Antibody Fv variants against an antibiotic biosynthesis monooxygenase

The target was an antibiotic biosynthesis monooxygenase from Pseudomonadota.

Target sequence: MSKQITVLAIARAKPGMEAELGKRLLAMVEPSRTEEGCISYDMHQSNEDPAVWMAYETWRSDEDLTLHFEKPYLRAFAETAEEVVAEPINIQKFSIKS

Starting Fv, numbered sequentially along each chain: VH: QVQLQQSGPRLVRPSQTLSLTCAISGDSITRKFKDWSWIRQSPSRGLEWLGRTSFWKEWTNYYAVSVKSRITVNPDTSRNQFTLQLNSVTPEDTALYYCARLNLLFKGSLTVDYWGQGTLVTVSS VL: QSALTQPASVSGSPGQSITISCTGTSSDFPYLNSVSWYQQHPDKAPKVLLYDGFIRASGVSSRFSGSKSGNTASLTISGLQAEDQADYHCSSLTSDGNIVFGGGTKLTVL

This is the structural model for those sequences.
């Protein structure tokens, strides 16, 4: 049974790279929203720390999330992420219980 | 192109120290989000992770429990290489030894994305 | 430090699908993305197939896919080809920060 998946993805920019990380993350929003398995995809910036960005995503299934990570724009971001992120990207998956 | 080139002796006597070197080209040993590791392979034990060195603000080492008392992994930033030293070897340490680069992009995962060519080390009298 | 459990061998015919399992404990799989898969042909170093739990390495065919349910990760190879004959290894980053490998699976294409 396919289960809807909620994803929180948290990235912290290197000092001086806050705007560049944001630019790269925002560029993925519209392509991600066109994916068949994407229910919602919203990019956030922390009010407390402009270096911290958070994507709040909802996917139709775990398989659709896997397909998302194989998209060319995701691979391109991942290949150059060390230029802009200060630490490993934290991705957590949740199931809706309400 | 990242390449990992191994060197070191292929025959070591029991109770001596096994020493191998891994030279890195096409990358820097201090590159963020990469760890540098030694892995060995034998017919009886398969692939076995031995240890890794990780650079953030400073070097931190992690070692497999099975060899923790005998192993040292040393980075050398001036030569862009890292070494394995395994003390007090026995015939059970006979294996094909690989150095490796580990990718650390997403929290919770360490994946070998480059392997050295392998060095078959025999521990024998 | 225990190894992850893989079947010693699996076989299949060209065009079939096969699945290779990799089983550990909950402490062996603390994250959904902790598992990686490697292919190894005779006399060669392993090479990564899937990293970060599910991401195919560049150049890896879409015939290779990974999944995980509970404490068992699975590698599936669809449309089996002769060149897929190799050893397959899983690994995981454990909760104590160590890396463990499975015992390896020899795939024979008949």
């Amino acid at each position: 049974m396919s289960k809807q998946i909620t994803v929180l993805a948290i990235a912290r920019a290197k000092p001086g790279m806050e705007a560049e990380l944001g630019k790269r993350l925002l560029a993925m929003v519209e392509p991600s929203r066109t994916e068949e398995g994407c229910i919602s995809y919203d990019m956030h910036q922390s009010n407390e720390d402009p270096a911290v960005w958070m994507a709040y995503e909802t996917w139709r299934s775990d398989e659709d999330l896997t397909l998302h990570f194989e998209k060319p724009y995701l691979r391109a971001f991942a290949e150059t992420a060390e230029e802009v992120v200060a630490e490993p990207i934290n991705i957590q998956k949740f199931s809706i219980k309400s | 192109q990242v390449q990992l080139q191994q060197s070191g002796p292929r025959l070591v006597r029991p109770s001596q120290t096994l020493s191998l070197t891994c030279a890195i080209s096409g990358d820097s040993i201090t590159r963020k989000f990469k760890d540098w590791s030694w892995i060995r392979q034998s017919p009886s034990r398969g692939l076995e992770w031995l240890g890794r060195t990780s650079f953030w603000k400073e070097w931190t080492n992690y070692y497999a429990v099975s060899v923790k008392s005998r192993i040292t992994v040393n980075p050398d930033t001036s030569r862009n290489q890292f070494t394995l030293q395994l003390n007090s070897v026995t015939p059970e340490d006979t294996a094909l030894y690989y150095c490796a680069r580990l990718n650390l992009l997403f929290k919770g995962s360490l994946t070998v994305d480059y392997w050295g060519q392998g060095t078959l080390v025999t521990v024998s009298s | 430090q225990s190894a992850l459990t893989q079947p010693a061998s699996v076989s299949g015919s060209p065009g079939q699908s096969i699945t290779i399992s990799c089983t550990g404990t909950s402490s062996d799989f603390p994250y959904l993305n902790s598992v990686s898969w490697y292919q190894q042909h005779p006399d060669k170093a392993p090479k990564v197939l899937l990293y970060d739990g599910f991401i195919r390495a560049s150049g890896v065919s879409s015939r290779f896919s990974g999944s995980k349910s509970g404490n068992t990760a699975s590698l599936t190879i669809s449309g089996l080809q002769a060149e897929d004959q190799a050893d397959y290894h899983c690994s995981s980053l454990t909760s104590d920060g160590n890396i463990v490998f499975g015992g390896g699976t020899k795939l024979t294409v008949l």

However plausible they seem, all structures and binding effects described here were computed, not measured.

The first design changed light arginine 56 to glutamine in CDR-L2. The arginine had formed a salt bridge with target Glu70 and a backbone hydrogen bond to target Arg75. Predicted binding held about level, and the starting Fv remained the template. Gln56 gave up the salt bridge but still hydrogen-bonded to Arg75, while heavy Lys34 gained a salt bridge with target Glu82, which may have offset the loss.

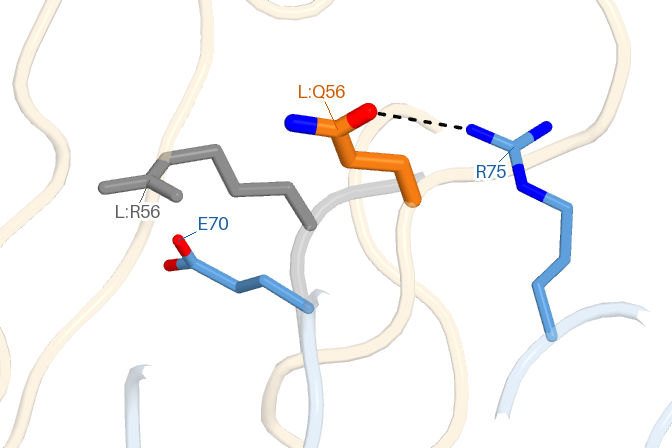
Light arginine 56 to glutamine near target Glu70 and Arg75, with the old side chain gray, the new one orange and target residues blue. The close-ups each come from a single predicted structure, whose polar contacts are dashed; a bond that most other predictions lack is treated as absent in the text.

In CDR-H3, heavy Phe106 rested against target Phe69, Ile89 and Ile91. Changing heavy phenylalanine 106 to proline left a far weaker predicted binder, which was set aside. The complex could not be modelled reliably. Proline probably left this hydrophobic patch uncovered, and may have distorted the neighboring backbone that bonded to target Ile89.

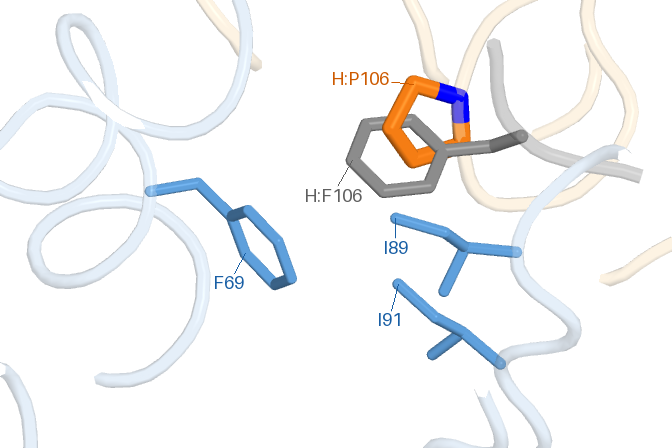
Heavy phenylalanine 106 to proline, overlaid on the template's pose, with target Phe69, Ile89 and Ile91.

The next design combined heavy tryptophan 56 to leucine with heavy phenylalanine 106 to tyrosine. The tryptophan, in CDR-H2, had touched target Glu87 and Pro88, and the phenylalanine the hydrophobic patch. Next to the template, this variant was predicted to bind better, and both replacements were carried forward. Tyr106 kept target Phe69, Ile89 and Ile91, Leu56 made no lasting contact, and heavy Leu105 reached target Ala81. The patch apparently accepted either aromatic ring, but neither replacement could be credited alone.

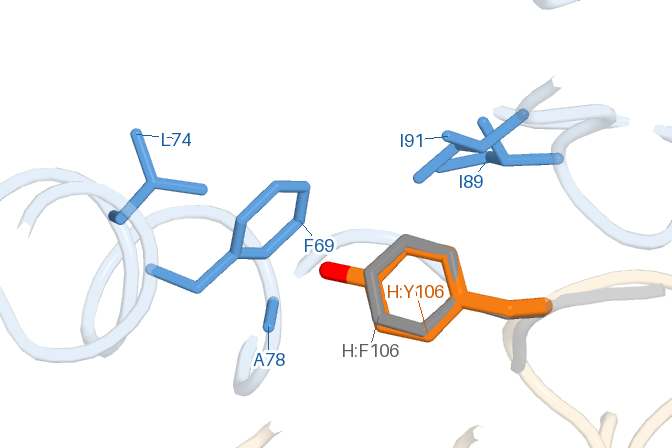
Heavy phenylalanine 106 to tyrosine, with target Phe69, Leu74, Ala78, Ile89 and Ile91.

Heavy Phe33, in CDR-H1, lay across target Glu82 and the loop from Val85 to Pro88. With heavy phenylalanine 33 to arginine, the Fv was predicted to hold the target far less firmly, so the template stood. No dependable binding arrangement emerged. Despite the nearby glutamates, a flexible, charged side chain seemed a poor substitute for a flat, nonpolar ring.

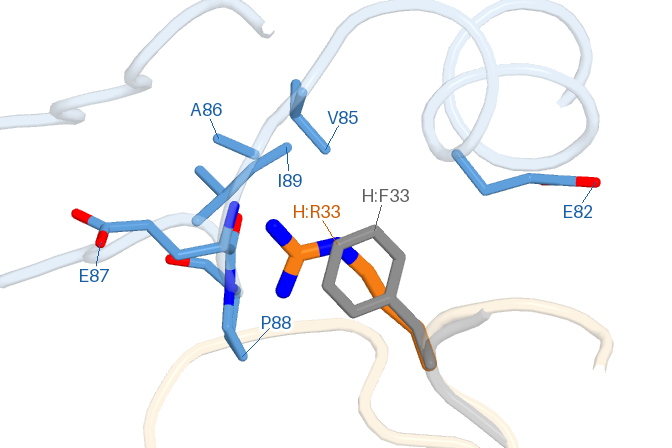
Heavy phenylalanine 33 to arginine, overlaid on the template's pose, with target Glu82 and Val85 through Ile89.

Light leucine 32 to glutamate altered a CDR-L1 residue that leaned on target Lys93. Computed binding improved, and this design became the template. Glu32 stayed against Lys93 and hydrogen-bonded to its backbone. Hydrogen bonds also appeared from light Asn33 to the backbone of target Ile91, and from the backbone of light Phe54 to target Thr66. A polar, acidic residue probably suited this lysine-bearing strand better than leucine had.

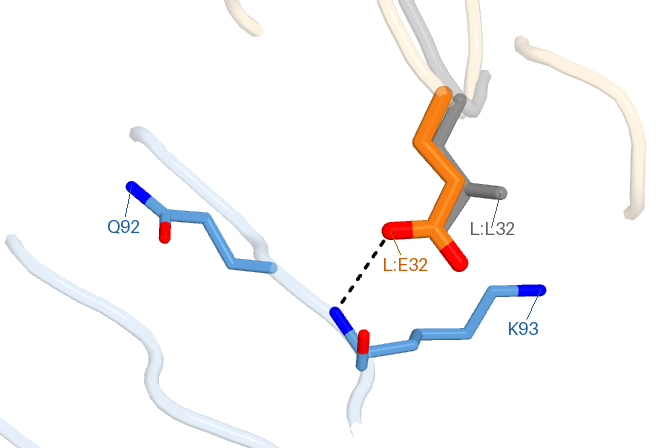
Light leucine 32 to glutamate, with target Gln92 and Lys93.

Heavy phenylalanine 33 to leucine replaced the ring covering target Glu82 and Val85 through Pro88 with a smaller hydrophobic group. It left the Fv a much weaker binder in the prediction and was not kept. The variant could not be placed on the target with confidence, suggesting that the site needed the ring's size or shape as well as its nonpolar character.

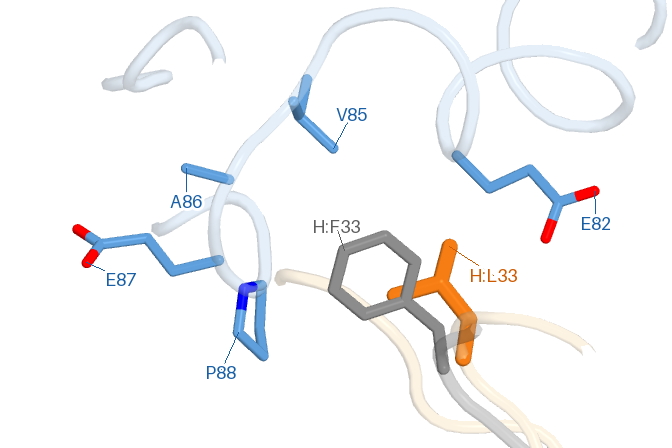
Heavy phenylalanine 33 to leucine, overlaid on the template's pose, with target Glu82 and Val85 through Pro88.

Light arginine 56 to glycine removed a side chain that by now formed salt bridges with target Glu63 and Glu70 and touched target Thr66. This design was predicted to bind worse than the template and was dropped. Only the backbone bond to target Arg75 survived at that position, and light Glu32 lost its hold on target Lys93. Since glutamine had been tolerated on an earlier template, the cost may have come from losing a long polar side chain, or loosening the loop, more than from charge alone.

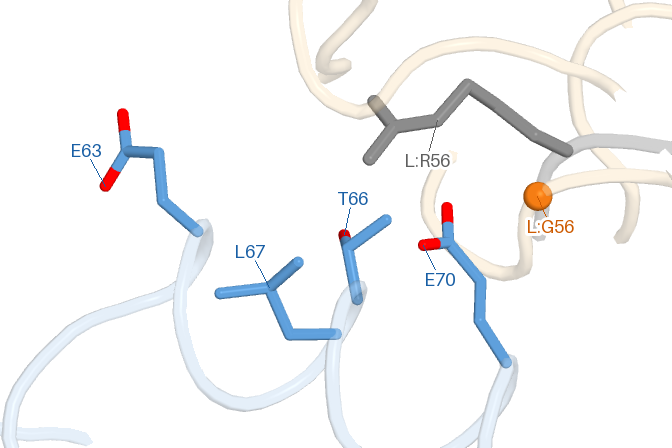
Light arginine 56 to glycine, with target Glu63, Thr66, Leu67 and Glu70.

Heavy lysine 107 to isoleucine was paired with light glutamate 32 to leucine. The CDR-H3 lysine had touched target Asn90 and bonded backbone to backbone with target Ile89, while the glutamate engaged target Lys93. With both replacements, the modelled Fv held the target much less firmly, and neither was retained. Ile107 kept the backbone bond and packed against target Pro88, Ile89 and Asn90, but Leu32 only grazed Lys93, and heavy Tyr106 lost target Phe69. Undoing the earlier glutamate gain probably contributed, though the isoleucine's share was unknown.

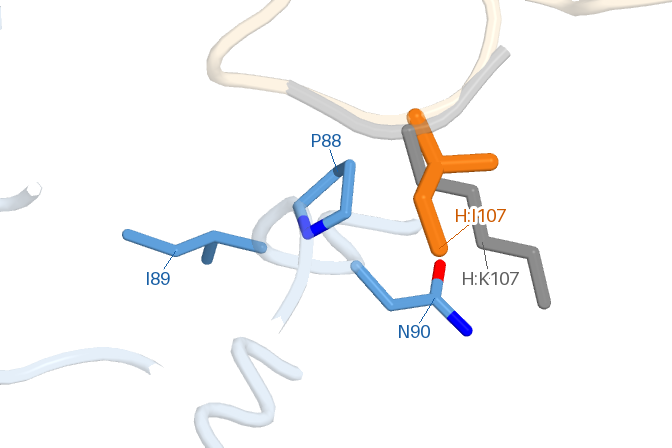
Heavy lysine 107 to isoleucine, with target Pro88, Ile89 and Asn90.

Heavy arginine 31 to asparagine replaced the CDR-H1 residue that formed a salt bridge with target Glu82. Predicted binding worsened sharply, and the arginine stayed. No trustworthy structure of the complex resulted. Asparagine, short and neutral, presumably could neither reach the glutamate nor complement its charge.

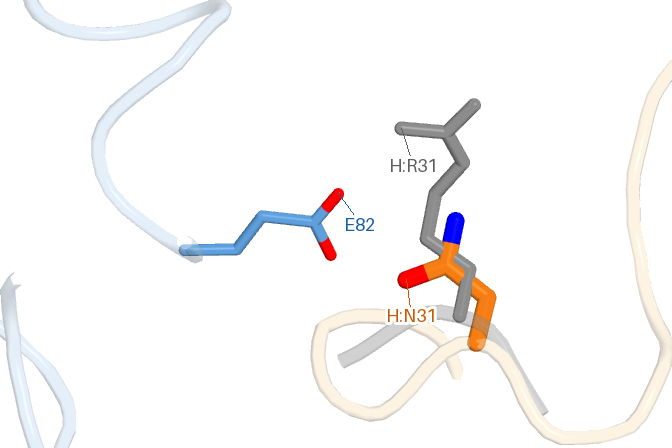
Heavy arginine 31 to asparagine, overlaid on the template's pose, with target Glu82.

At the same salt bridge, heavy arginine 31 to lysine left an about equally good predicted binder, and the template was unchanged. Lys31 lay against target Glu82 without forming a salt bridge. Read alongside the asparagine result, this suggested that a long, positive side chain mattered more than the exact pairing geometry.

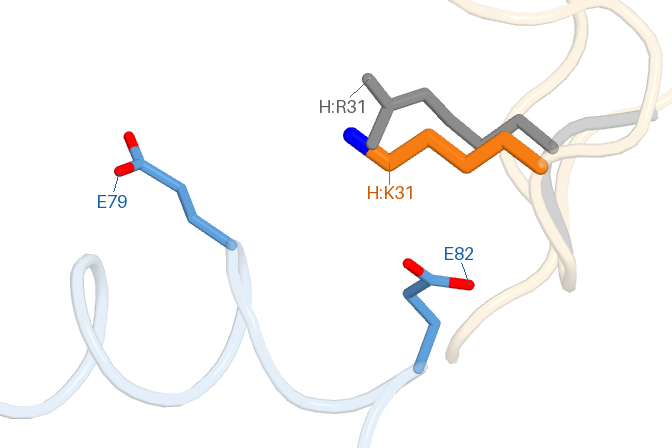
Heavy arginine 31 to lysine, with target Glu79 and Glu82.

Light asparagine 33 to tyrosine enlarged the CDR-L1 residue that hydrogen-bonded to the backbone of target Ile91. The variant was computed to bind worse than the template and was not adopted. Tyr33 packed against target Ile91 and Lys93 but lost the hydrogen bond. Light Glu32 traded its bond to the Lys93 backbone for a salt bridge, and light Phe54 lost its bond to target Thr66. The bulky ring may have shifted the light chain at a cost that the added packing did not repay.

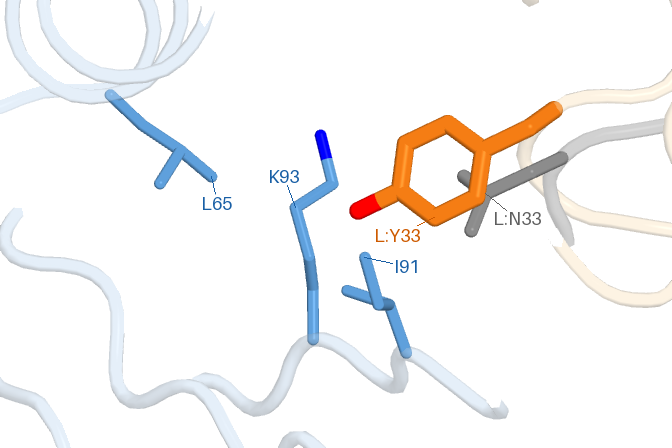
Light asparagine 33 to tyrosine, with target Leu65, Ile91 and Lys93.

Another design joined heavy phenylalanine 33 to arginine with light phenylalanine 54 to threonine. The heavy ring had covered target Glu82 and the adjoining loop, and the light ring, in CDR-L2, target Leu65 and Phe69. The Fv was expected to hold the target far less firmly, and the template stood. Its position on the target was uncertain. The arginine had already been very damaging alone, so the threonine's effect could not be judged.

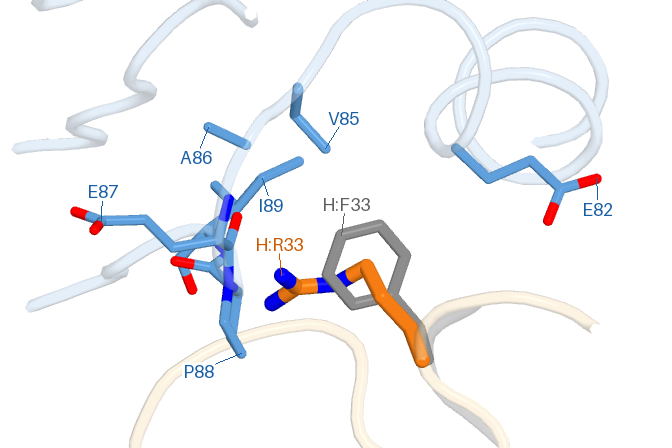
Heavy phenylalanine 33 to arginine, overlaid on the template's pose, with target Glu82 and Val85 through Ile89.

Heavy glutamate 58 to glycine changed a CDR-H2 residue with no consistent target contact. Predicted binding improved, making this the new template. Gly58 made no stable contact either, although heavy Arg31 regained its packing against target Glu82. The contacts did little to explain the gain. Removing a negative charge may have helped against this acidic target surface, or glycine may have eased the loop's turn.

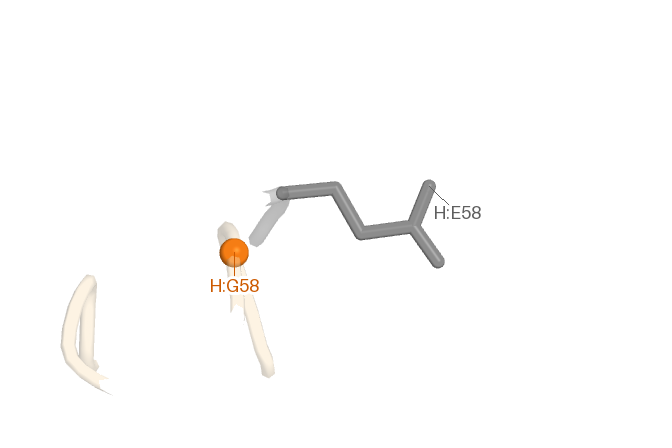
Heavy glutamate 58 to glycine, with no target residue near enough to draw.

Heavy phenylalanine 33 to leucine was then combined with heavy leucine 56 to tryptophan. Phe33 had touched target Glu82, Val85, Glu87 and Pro88, and Leu56 now also met Pro88. The pair left a far weaker predicted binder and was discarded. Leu33 contacted target Ala81, Glu82, Val85 and Pro88, while Trp56 covered target Ala86 through Pro88. Given the earlier result for Leu33 alone, the missing phenylalanine was the likely cause, and the tryptophan did not make up for it.

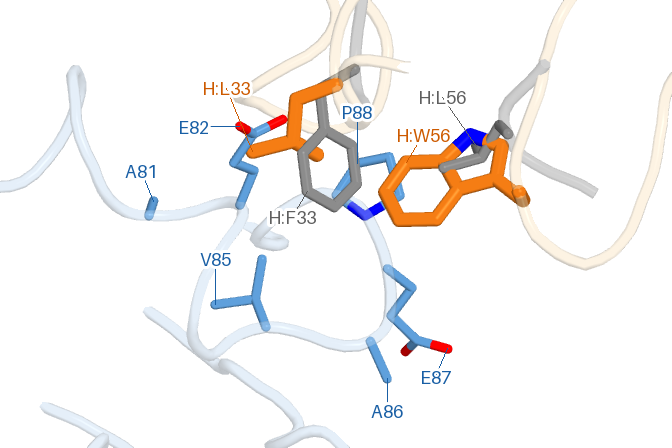
Heavy phenylalanine 33 to leucine and heavy leucine 56 to tryptophan, with target Ala81, Glu82 and Val85 through Pro88.

Heavy leucine 105 to tyrosine came with light serine 58 to alanine. The CDR-H3 leucine had nestled against target Ala78, Ala81 and Ile89, sharing a backbone hydrogen bond with Ile89, and the CDR-L2 serine just brushed target Arg75. This variant was predicted to bind about as well as the template, which was kept. Tyr105 had no persistent contact, and Ala58 still scarcely reached Arg75. New hydrogen bonds from light Tyr51 to target Arg75 and from the light Arg56 backbone to target Glu70 may have compensated.

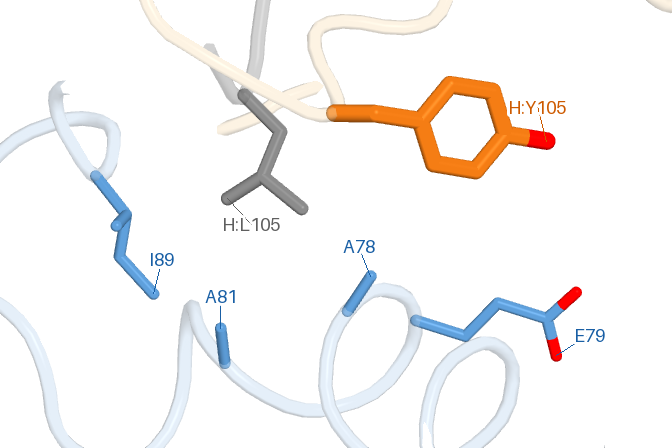
Heavy leucine 105 to tyrosine, with target Ala78, Glu79, Ala81 and Ile89.

Heavy Leu104, in CDR-H3, made only glancing contact with target Pro88. With heavy leucine 104 to glycine, the Fv was predicted to hold the target more firmly, and the replacement joined the template. Gly104 remained marginal to Pro88. Light Phe54 gained packing against target Thr66, while light Glu32 lost its packing against target Lys93 and light Asn33 its bond to target Ile91. These shifts did not clearly account for the improvement, though glycine may have let the loop settle with less strain.

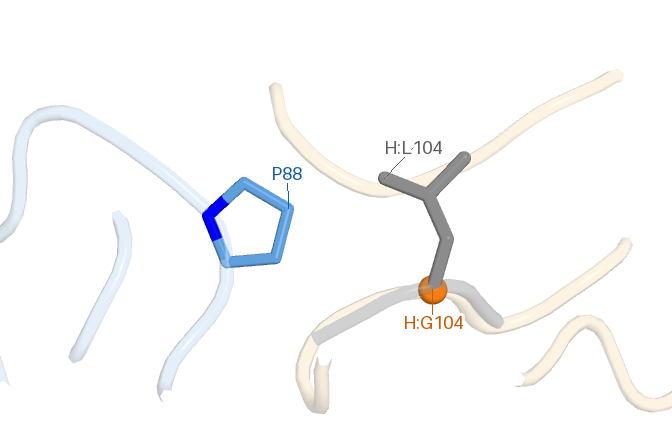
Heavy leucine 104 to glycine, with target Pro88.

On this template, heavy leucine 105 to tyrosine was made alone, again replacing the side chain against target Ala78, Ala81 and Ile89. Computed binding worsened greatly, and the leucine stayed. Tyr105 kept Ala78 and the backbone bond but no longer packed against Ala81 or Ile89. The ring probably fitted this spot poorly. Its earlier tolerance may have depended on light Ala58 or heavy Leu104, which these designs did not separate.

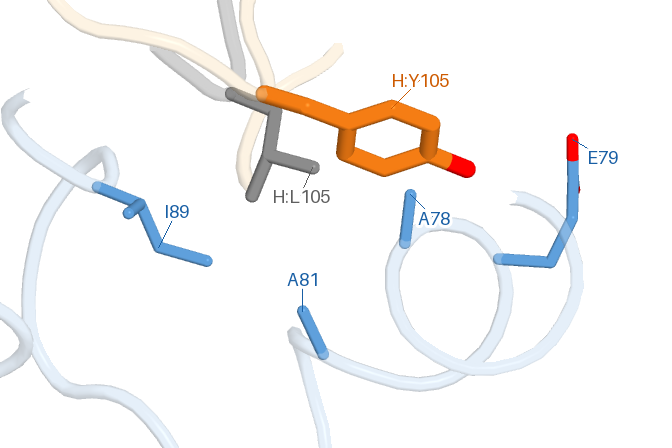
Heavy leucine 105 to tyrosine, with target Ala78, Glu79, Ala81 and Ile89.

The best design overall carried heavy tryptophan 56 to leucine, glutamate 58 to glycine, leucine 104 to glycine and phenylalanine 106 to tyrosine, along with light leucine 32 to glutamate. It was predicted to bind far better than the starting Fv, with a confidently modelled interface.

Final sequence: VH: QVQLQQSGPRLVRPSQTLSLTCAISGDSITRKFKDWSWIRQSPSRGLEWLGRTSFLKGWTNYYAVSVKSRITVNPDTSRNQFTLQLNSVTPEDTALYYCARLNGLYKGSLTVDYWGQGTLVTVSS VL: QSALTQPASVSGSPGQSITISCTGTSSDFPYENSVSWYQQHPDKAPKVLLYDGFIRASGVSSRFSGSKSGNTASLTISGLQAEDQADYHCSSLTSDGNIVFGGGTKLTVL

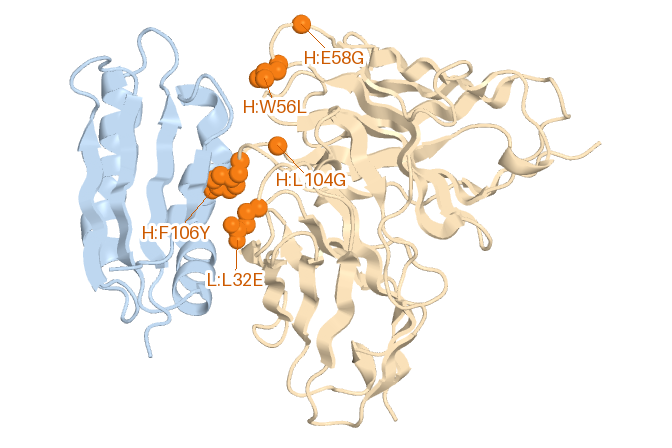
The final complex, with the target pale blue, the Fv pale orange and side chains that differ from the start as orange spheres.

Against this target, the predictions favored a CDR-H3 whose backbone at heavy 105 and 107 paired with target Ile89, with leucine at heavy 105 against target Ala78 and Ala81 and an aromatic ring at heavy 106 over target Phe69, Ile89 and Ile91. They also favored phenylalanine at heavy 33 on the target's Val85 to Pro88 loop, and a long, positive side chain at heavy 31 beside target Glu82. Light Phe54 and Ile55 covered target Phe69, though neither was varied alone, and light 56 suited a long polar residue, with arginine reaching target Glu63 and Glu70. At the margins, glutamate at light 32 and glycine at heavy 58 and 104 improved predicted binding. The replacements to avoid were leucine or arginine at heavy 33, proline at heavy 106, asparagine at heavy 31, glycine at light 56, tyrosine at light 33 and, at least beside heavy Gly104, tyrosine at heavy 105.